The target is a DUF4390 domain-containing protein from Methylogaea oryzae, or possibly one domain of it.

Target sequence: MAKGLLALALLFNTALGWAASAEFTVLDARLQLQKDGYSLSADIDYRLPPAVREALGNSVPITLVVQLKVKRERRLLWEETVLNEYVRYRLRYHALSKLYQIQQEGIGGSRNFATLDAAVQALGSIRQLSIASADRFMLGITYKAGVRAYLDFEALPLPLRSVAYLNPQWHLDSPWYRWNFAE

The starting binder is a 90-residue minibinder: SEAEEIALSNLNQATFIVKFVIKLLEKQFPDNPKLIAIAKKKLLAVLEEFEASNKDDAAFESFADKIQEALIEAFEQYAEDEAAAEAEEN

Computed backbone of the complex, before any changes:
Amino acid sequence: MAKGLLALALLFNTALGWAASAEFTVLDARLQLQKDGYSLSADIDYRLPPAVREALGNSVPITLVVQLKVKRERRLLWEETVLNEYVRYRLRYHALSKLYQIQQEGIGGSRNFATLDAAVQALGSIRQLSIASADRFMLGITYKAGVRAYLDFEALPLPLRSVAYLNPQWHLDSPWYRWNFAE
Amino acid sequence: SEAEEIALSNLNQATFIVKFVIKLLEKQFPDNPKLIAIAKKKLLAVLEEFEASNKDDAAFESFADKIQEALIEAFEQYAEDEAAAEAEEN
Repeated sequence: MAKGLLALALLFNTALGWAASAEFTVLDARLQLQKDGYSLSADIDYRLPPAVREALGNSVPITLVVQLKVKRERRLLWEETVLNEYVRYRLRYHALSKLYQIQQEGIGGSRNFATLDAAVQALGSIRQLSIASADRFMLGITYKAGVRAYLDFEALPLPLRSVAYLNPQWHLDSPWYRWNFAE
Repeated sequence: SEAEEIALSNLNQATFIVKFVIKLLEKQFPDNPKLIAIAKKKLLAVLEEFEASNKDDAAFESFADKIQEALIEAFEQYAEDEAAAEAEEN
């Protein structure tokens, strides 16, 4: 009986199902060769539902993940994953300064915005994000690329994870946006 | 200051968490007002203790742990109360 809140929360979540929301949509994505590697540009429509907006307004940090996966087909063999990158963006409201802050994990600095809508629009506008060196992709080979975005459950404070598992508004994921590219 | 920003943000976050945990309990146990009452009392006591603290990040981590403990204690208290009531009936 005294197993703890985490165990109880997990049991509740198995009962409610896992329907992904279509609140996130990758509208466009592309990879471009730069001098010393490749860059990702993408447009993502992050539609945050009321429960998530309320949490943000109360300074709950939200982590959004952009995942880039690149594969190549091989003759007579199964597909090879060439790249599988995760880029994490933390969004938080600072109650005293009344600013929404975006930080990319692992990168110094931050961007501040007066409104949630401005911060969300900035999160959805990825321009020339450095991803891989040029030696990852071979000339004359066609690759299959995909991008998706989702809310990272594991980055939520533990008590709020229970609420997130039970509330479909917290299950925020996009379909994969897929395209072929070649050097 | 940065310390004031952290304290206010952590207070807002702690208050939100207690509110949402209570809502979760009310949704999951709508026919059990005894359990809800016990849990509310314990959860609000944890929040009151946090409000009285310096509300830095270490205090918030302790708050989060104490919320988990308060929920466990609420279920244990409820179970003890029900067992005692059953024993008196027999």

The site spans three stretches of the target: a helix and loop from Ala51 to Pro61, a strand and loop from Arg92 to Ser97, and a largely hydrophobic segment from Pro157 to Leu166. The binder's first helix runs across all three, with support from its third helix.

Every structure and change in binding described here is a computed prediction, and none has been measured. Each trial modifies the template, the best design so far, and is compared with it.

## Trial 1: L71I

Scoring L71I suggests unchanged binding to the target. Neither leucine nor isoleucine makes steady target contact from this position in the third helix, so the swap has little to alter. The template stays.

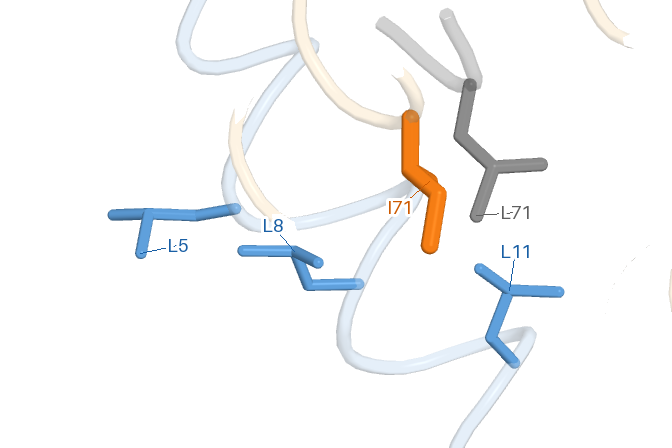
L71I near target Leu5, Leu8 and Leu11, with the old side chain gray, the new one orange and target residues blue. In every panel, a dashed line is a polar contact in that particular model; the text follows the consensus of the predictions, so the two can differ.

## Trial 2: F16I and L71E

The short version for F16I with L71E: much worse predicted binding. The binder's Phe16 packs against target Glu54, Ala55, Asn58 and Val60, whereas the variant cannot be placed reliably. Isoleucine may cover that patch poorly, or a charge at position 71 may unsettle the binder's fold. Both substitutions are dropped.

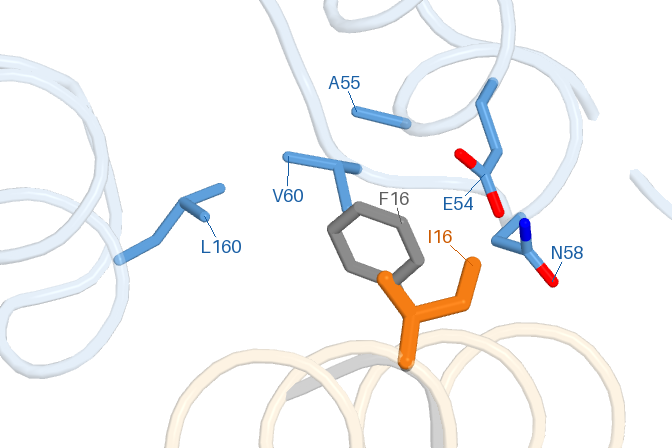
F16I laid onto the template's pose, beside target Glu54, Ala55, Asn58 and Val60.

## Trial 3: Q28E

Q28E likely leaves complex formation unaffected. Position 28, in the first helix, has no lasting target contact as either residue, so the added charge has no evident partner. Gln28 stays.

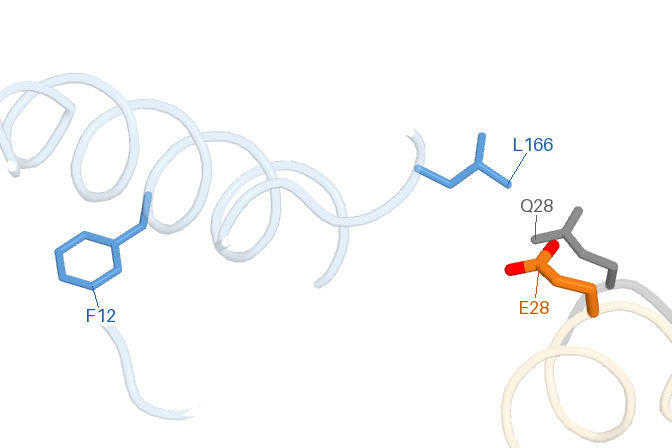
Q28E with target Phe12 and Leu166.

## Trial 4: N12K

Scoring N12K suggests better predicted binding. Like the asparagine before it, the binder's Lys12 rests against target Asn58, and the binder's Ile17 gains contact with target Leu160. The longer side chain may help the first helix settle, though no new salt bridge accounts for the gain. This variant becomes the template.

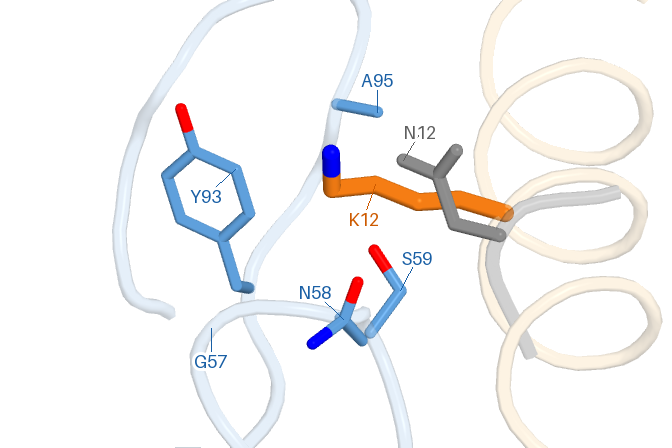
N12K beside target Gly57, Asn58 and Ser59.

## Trial 5: N10D

The short version for N10D: binding is predicted to be much worse. The binder's Asn10 hydrogen-bonds to target Arg92. Aspartate looks like a natural partner for arginine, yet it only grazes it.

The binder's Glu5 and Ser9 also lose hydrogen bonds to target Ser97 and Ala95, respectively. Gains elsewhere, including a salt bridge from binder Lys23 to target Glu54, apparently fail to compensate. Opposite charges do not guarantee a good pairing, and Asn10 stays.

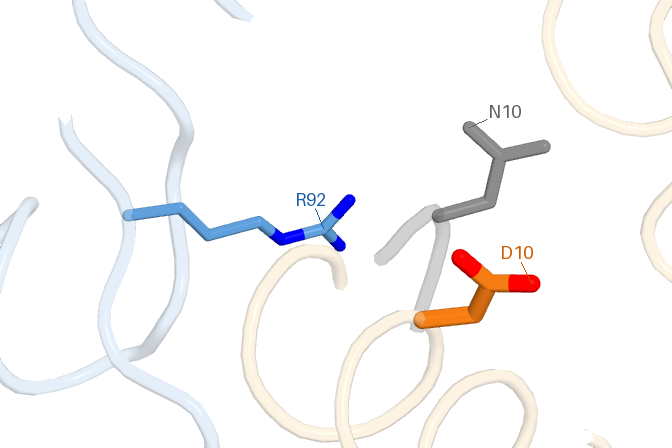
N10D and target Arg92, with the old binder laid onto the new pose.

## Trial 6: F16Y and F20V

F16Y with F20V likely favors complex formation, and strongly. The binder's Tyr16 keeps the phenylalanine's contacts with target Glu54, Ala55, Asn58 and Val60. Val20 still packs against target Val163, but it and binder Ile17 lose Leu160, while binder Leu24 gains target Leu166.

A smaller residue at 20 may let the helix lie closer, and tyrosine's hydroxyl may suit a partly polar patch. Neither can be credited alone, and both enter the template.

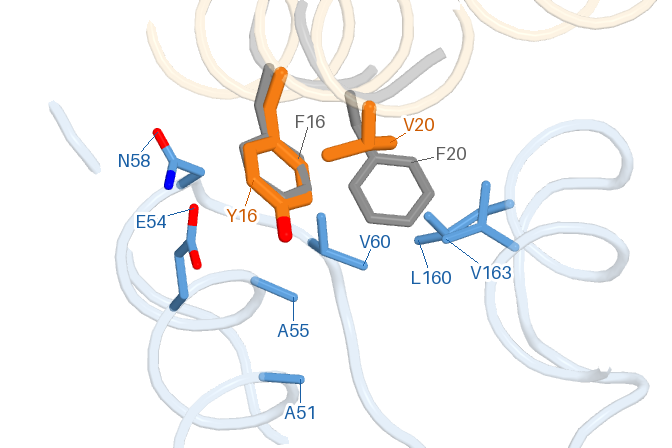
F16Y and F20V with target Glu54, Ala55, Asn58, Val60, Leu160 and Val163.

## Trial 7: L8Y and S9K

Scoring L8Y with S9K suggests much poorer predicted binding. Tyr8 preserves the leucine's packing against target Ala95 and Leu96. Lys9, however, trades the serine's hydrogen bond to the Ala95 backbone for a position near target Arg92, another positive charge. The binder's Glu5 also loses its bonds to the Ala95 and Leu96 backbone. Repulsion and crowding are both plausible, and the pair is discarded.

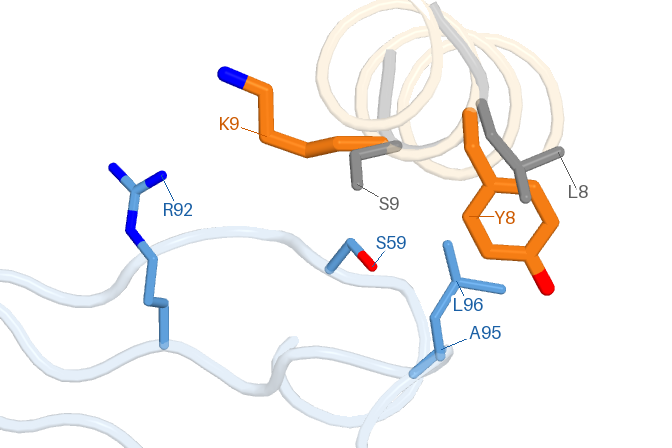
S9K and L8Y near target Ser59, Arg92, Ala95 and Leu96, with the old binder laid onto the new pose.

## Trial 8: Q13L and Q68I

The short version for Q13L with Q68I: likely no change. Leu13 keeps target Ser59 and Val60 and adds Pro61, but the main-chain hydrogen bond to Asn58 disappears. In the third helix, Ile68 meets target Leu158 and Pro159 as glutamine does. The binder's Tyr16 gains a hydrogen bond to target Glu54, so gains and losses may cancel. The template stays.

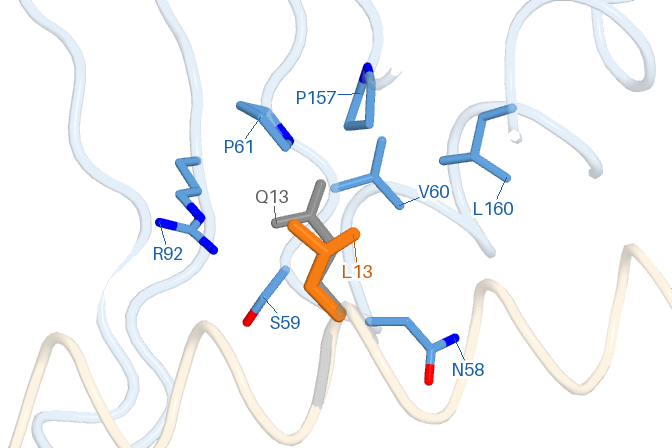
Q13L beside target Asn58, Ser59, Val60 and Pro61.

## Trial 9: L8V

L8V likely makes no difference to complex formation. Valine still reaches target Ala95 and Leu96, though the binder's Lys12 loses touch with target Ser59. A shorter hydrophobic side chain seems sufficient here, but offers no reason to replace Leu8.

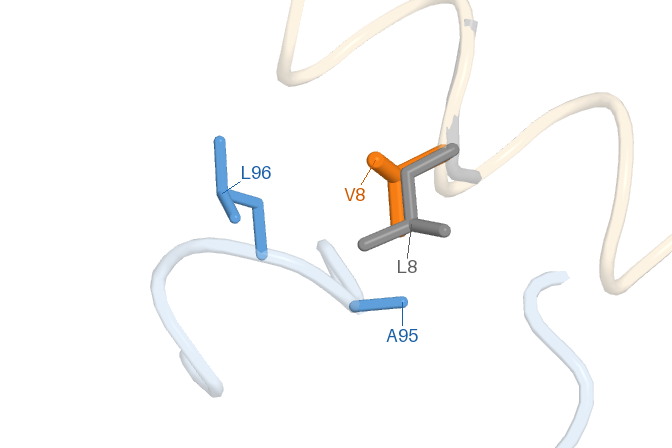
L8V against target Ala95 and Leu96, with the old binder laid onto the new pose.

## Trial 10: K12L and Y16R

Scoring K12L with Y16R suggests far poorer predicted binding. In the template, Lys12 lies against target Asn58 and Ser59, and Tyr16 covers the neighboring patch. The variant has no dependable modelled pose. Arginine could in principle pair with target Glu54, but may be a poor replacement for a ring over Ala55 and Val60. Either substitution could be responsible, and neither is kept.

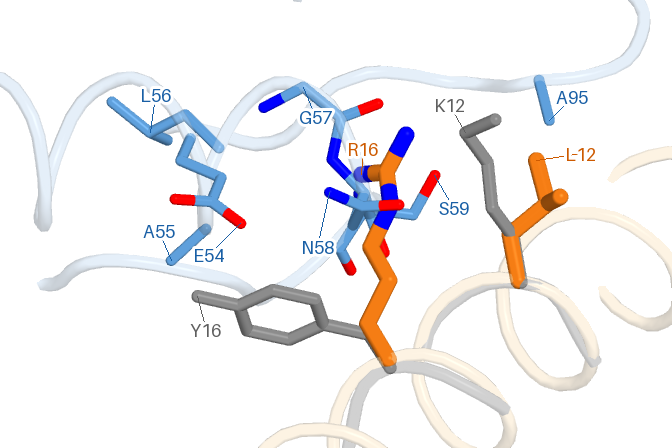
Y16R and K12L laid onto the template's pose, near target Glu54, Ala55, Asn58 and Ser59.

## Trial 11: S9L and Q28R

The short version for S9L with Q28R: binding is expected to be much worse. Leu9 packs against target Ser59, Arg92 and His94, but has no hydroxyl to bond with Ala95. The binder's Glu5 gains a bond to target His94 while losing those to the backbone of Ala95 through Ser97. Gln28 only brushes target Leu166, and Arg28 makes no steady contact, so position 9 is the likelier cause. Both are dropped.

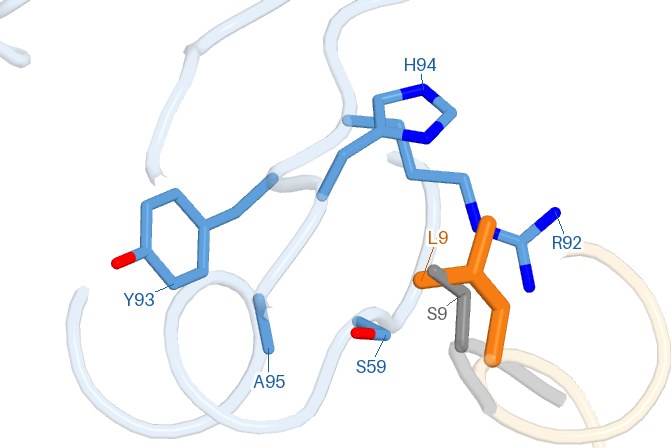
S9L among target Ser59, Arg92, His94 and Ala95.

## Trial 12: Q13V and Y16Q

Q13V with Y16Q likely disfavors complex formation, by a wide margin. The template's Gln13 and Tyr16 both engage target Asn58 and Val60, and with both replaced no convincing pose emerges. Losing the ring may matter, as may valine's lower helix propensity. The template stays.

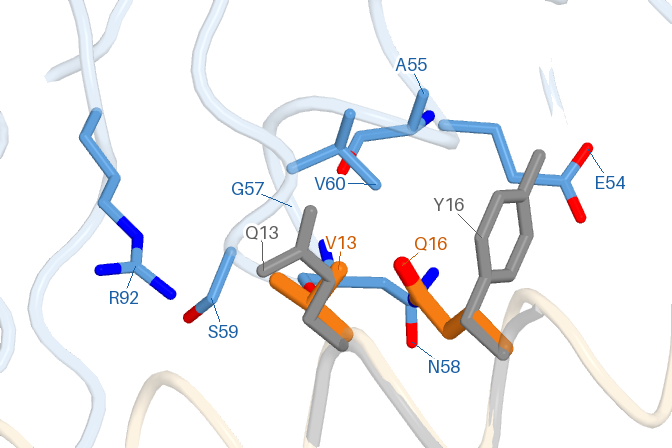
Y16Q and Q13V laid onto the template's pose, near target Glu54, Asn58, Ser59 and Val60.

## Trial 13: E4D and L8V

Scoring E4D with L8V suggests unchanged binding. The binder's residue 4 only skims target Leu96 as either acid, and Val8 again preserves packing with Ala95 and Leu96. These conservative trims seem tolerated, but are not carried forward.

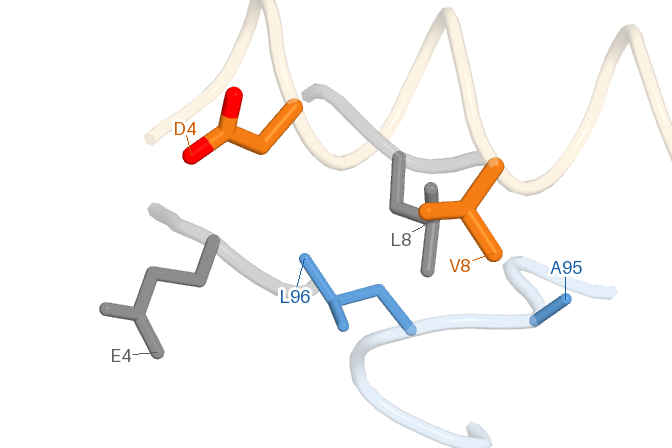
L8V and E4D beside target Ala95 and Leu96.

## Trial 14: E5L and S9L

The short version for E5L with S9L: far worse predicted binding. The binder's Glu5 hydrogen-bonds to the backbone of target Ala95, Leu96 and Ser97, and to the Ser97 side chain, while Ser9 bonds to Ala95. The leucines offer only packing, Leu5 on Leu96 and Leu9 on His94. The binder's Asn10 also loses its bond to target Arg92. Hydrophobic contact apparently cannot replace this polar network, and both are rejected.

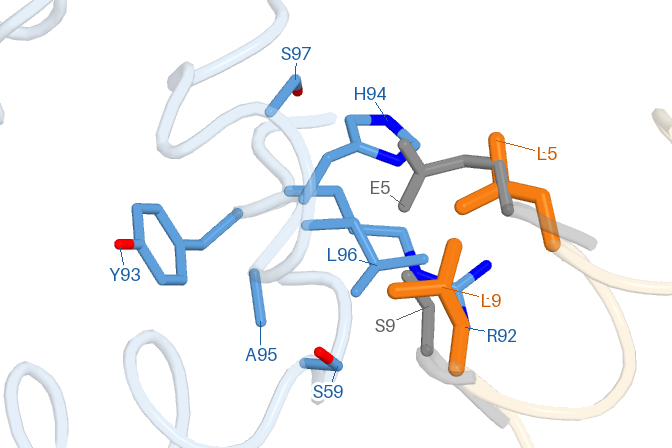
S9L and E5L along target Arg92, His94, Ala95, Leu96 and Ser97.

## Trial 15: S9Y

S9Y likely works strongly against complex formation. Tyr9 hydrogen-bonds to the backbone of target Ser59 and packs against Ser59, Pro61 and Arg92. Yet the serine's bond to Ala95 is gone, and the binder's Glu5 again loses backbone bonds to Ala95 and Leu96. Since this substitution is alone, it suggests that bulk at 9 pries its neighbor off the target loop. Ser9 stays.

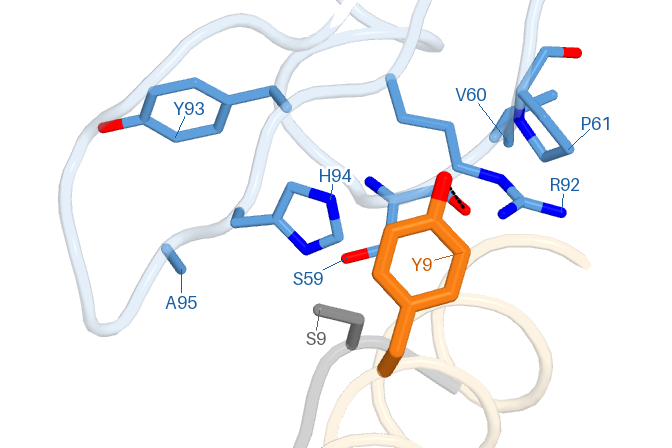
S9Y among target Ser59, Pro61, Arg92 and Ala95.

## Trial 16: I67M

Scoring I67M suggests binding much as before. Both side chains pack from the third helix against target Pro159, although the binder's Gln68 loses that contact. The position seems to accept either hydrophobic shape, and Ile67 stays.

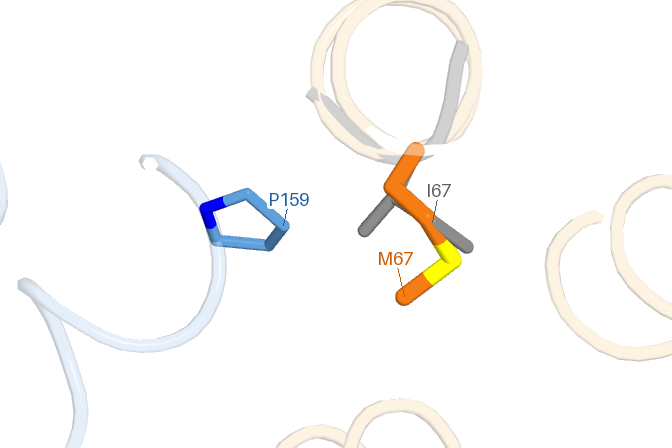
I67M against target Pro159, with the old binder laid onto the new pose.

## Trial 17: L8G and L24V

The short version for L8G with L24V: worse predicted binding. Gly8 gives up the leucine's packing on target Ala95 and Leu96, retaining only a faint touch on Ala95. Val24 keeps target Val163 but falls short of Leu166. Both remove hydrophobic contact, and glycine may also loosen the helix, so the loss cannot be assigned to one. Neither is kept.

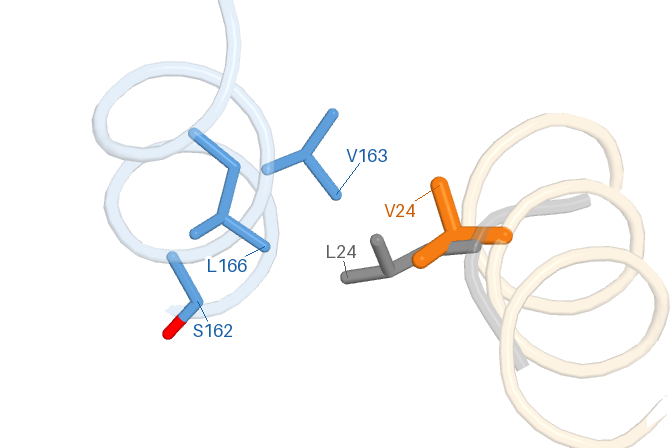
L24V beside target Ser162, Val163 and Leu166.

## Trial 18: E5F

E5F likely disfavors complex formation substantially. Phe5 packs against target His94, Leu96 and Ser97, but makes none of the glutamate's hydrogen bonds. A new bond from the binder's Ser9 to target His94 evidently does not make up for them. The loop seems to need a hydrogen-bond acceptor here, and Glu5 stays.

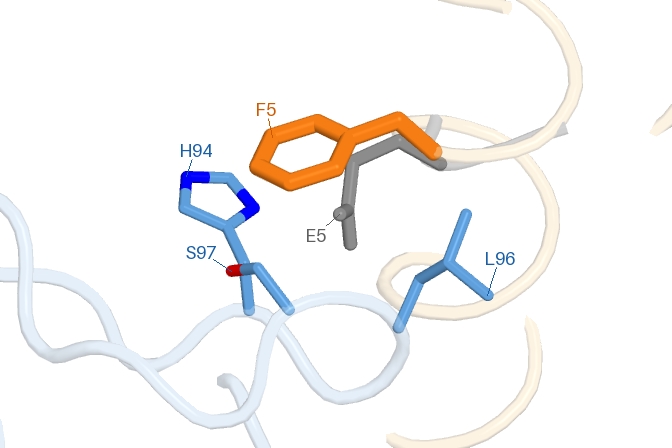
E5F against target His94, Leu96 and Ser97, with the old binder laid onto the new pose.

## What the target wants

The best design comes from trial 6 and carries N12K, F16Y and F20V. It is predicted to bind far better than the start, with a confidently modelled interface.

Final sequence: SEAEEIALSNLKQATYIVKVVIKLLEKQFPDNPKLIAIAKKKLLAVLEEFEASNKDDAAFESFADKIQEALIEAFEQYAEDEAAAEAEEN

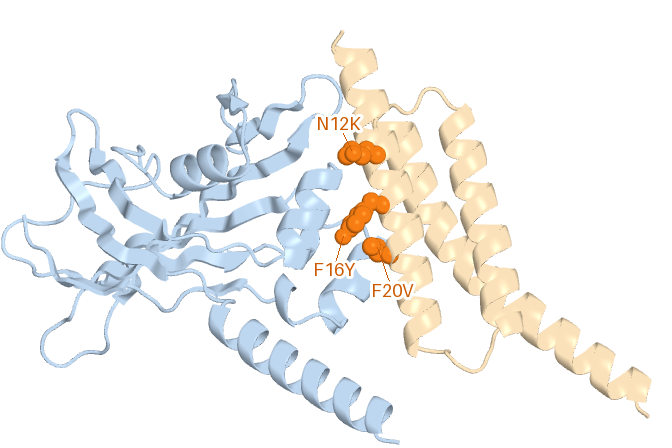
The final complex, with the target pale blue, the binder pale orange and side chains that differ from the start as orange spheres.

The predictions favor a polar anchor early in the binder's first helix: Glu5 and a small Ser9 hydrogen-bonding to the target's Ala95 to Ser97 loop, and neutral Asn10 facing target Arg92. Binder position 8 suits a modest hydrophobe, either leucine or valine.

In the middle of the helix, they favor Lys12 beside target Asn58 and an aromatic ring at 16 over target Glu54, Ala55 and Val60, although every replacement of that ring by a nonaromatic residue comes with a second substitution. Binder Gln13 and Lys19 complete this region. Farther along, binder Ile17, Val20, Leu24 and Ile67 meet the target's hydrophobic segment, with Val20 favored in combination with Tyr16.

The predictions argue against hydrophobes at 5, bulk at 9, aspartate at 10 and trimming 8 to glycine while shortening 24. Above all, they favor preserving the hydrogen bonds to the target loop over adding packing at their expense.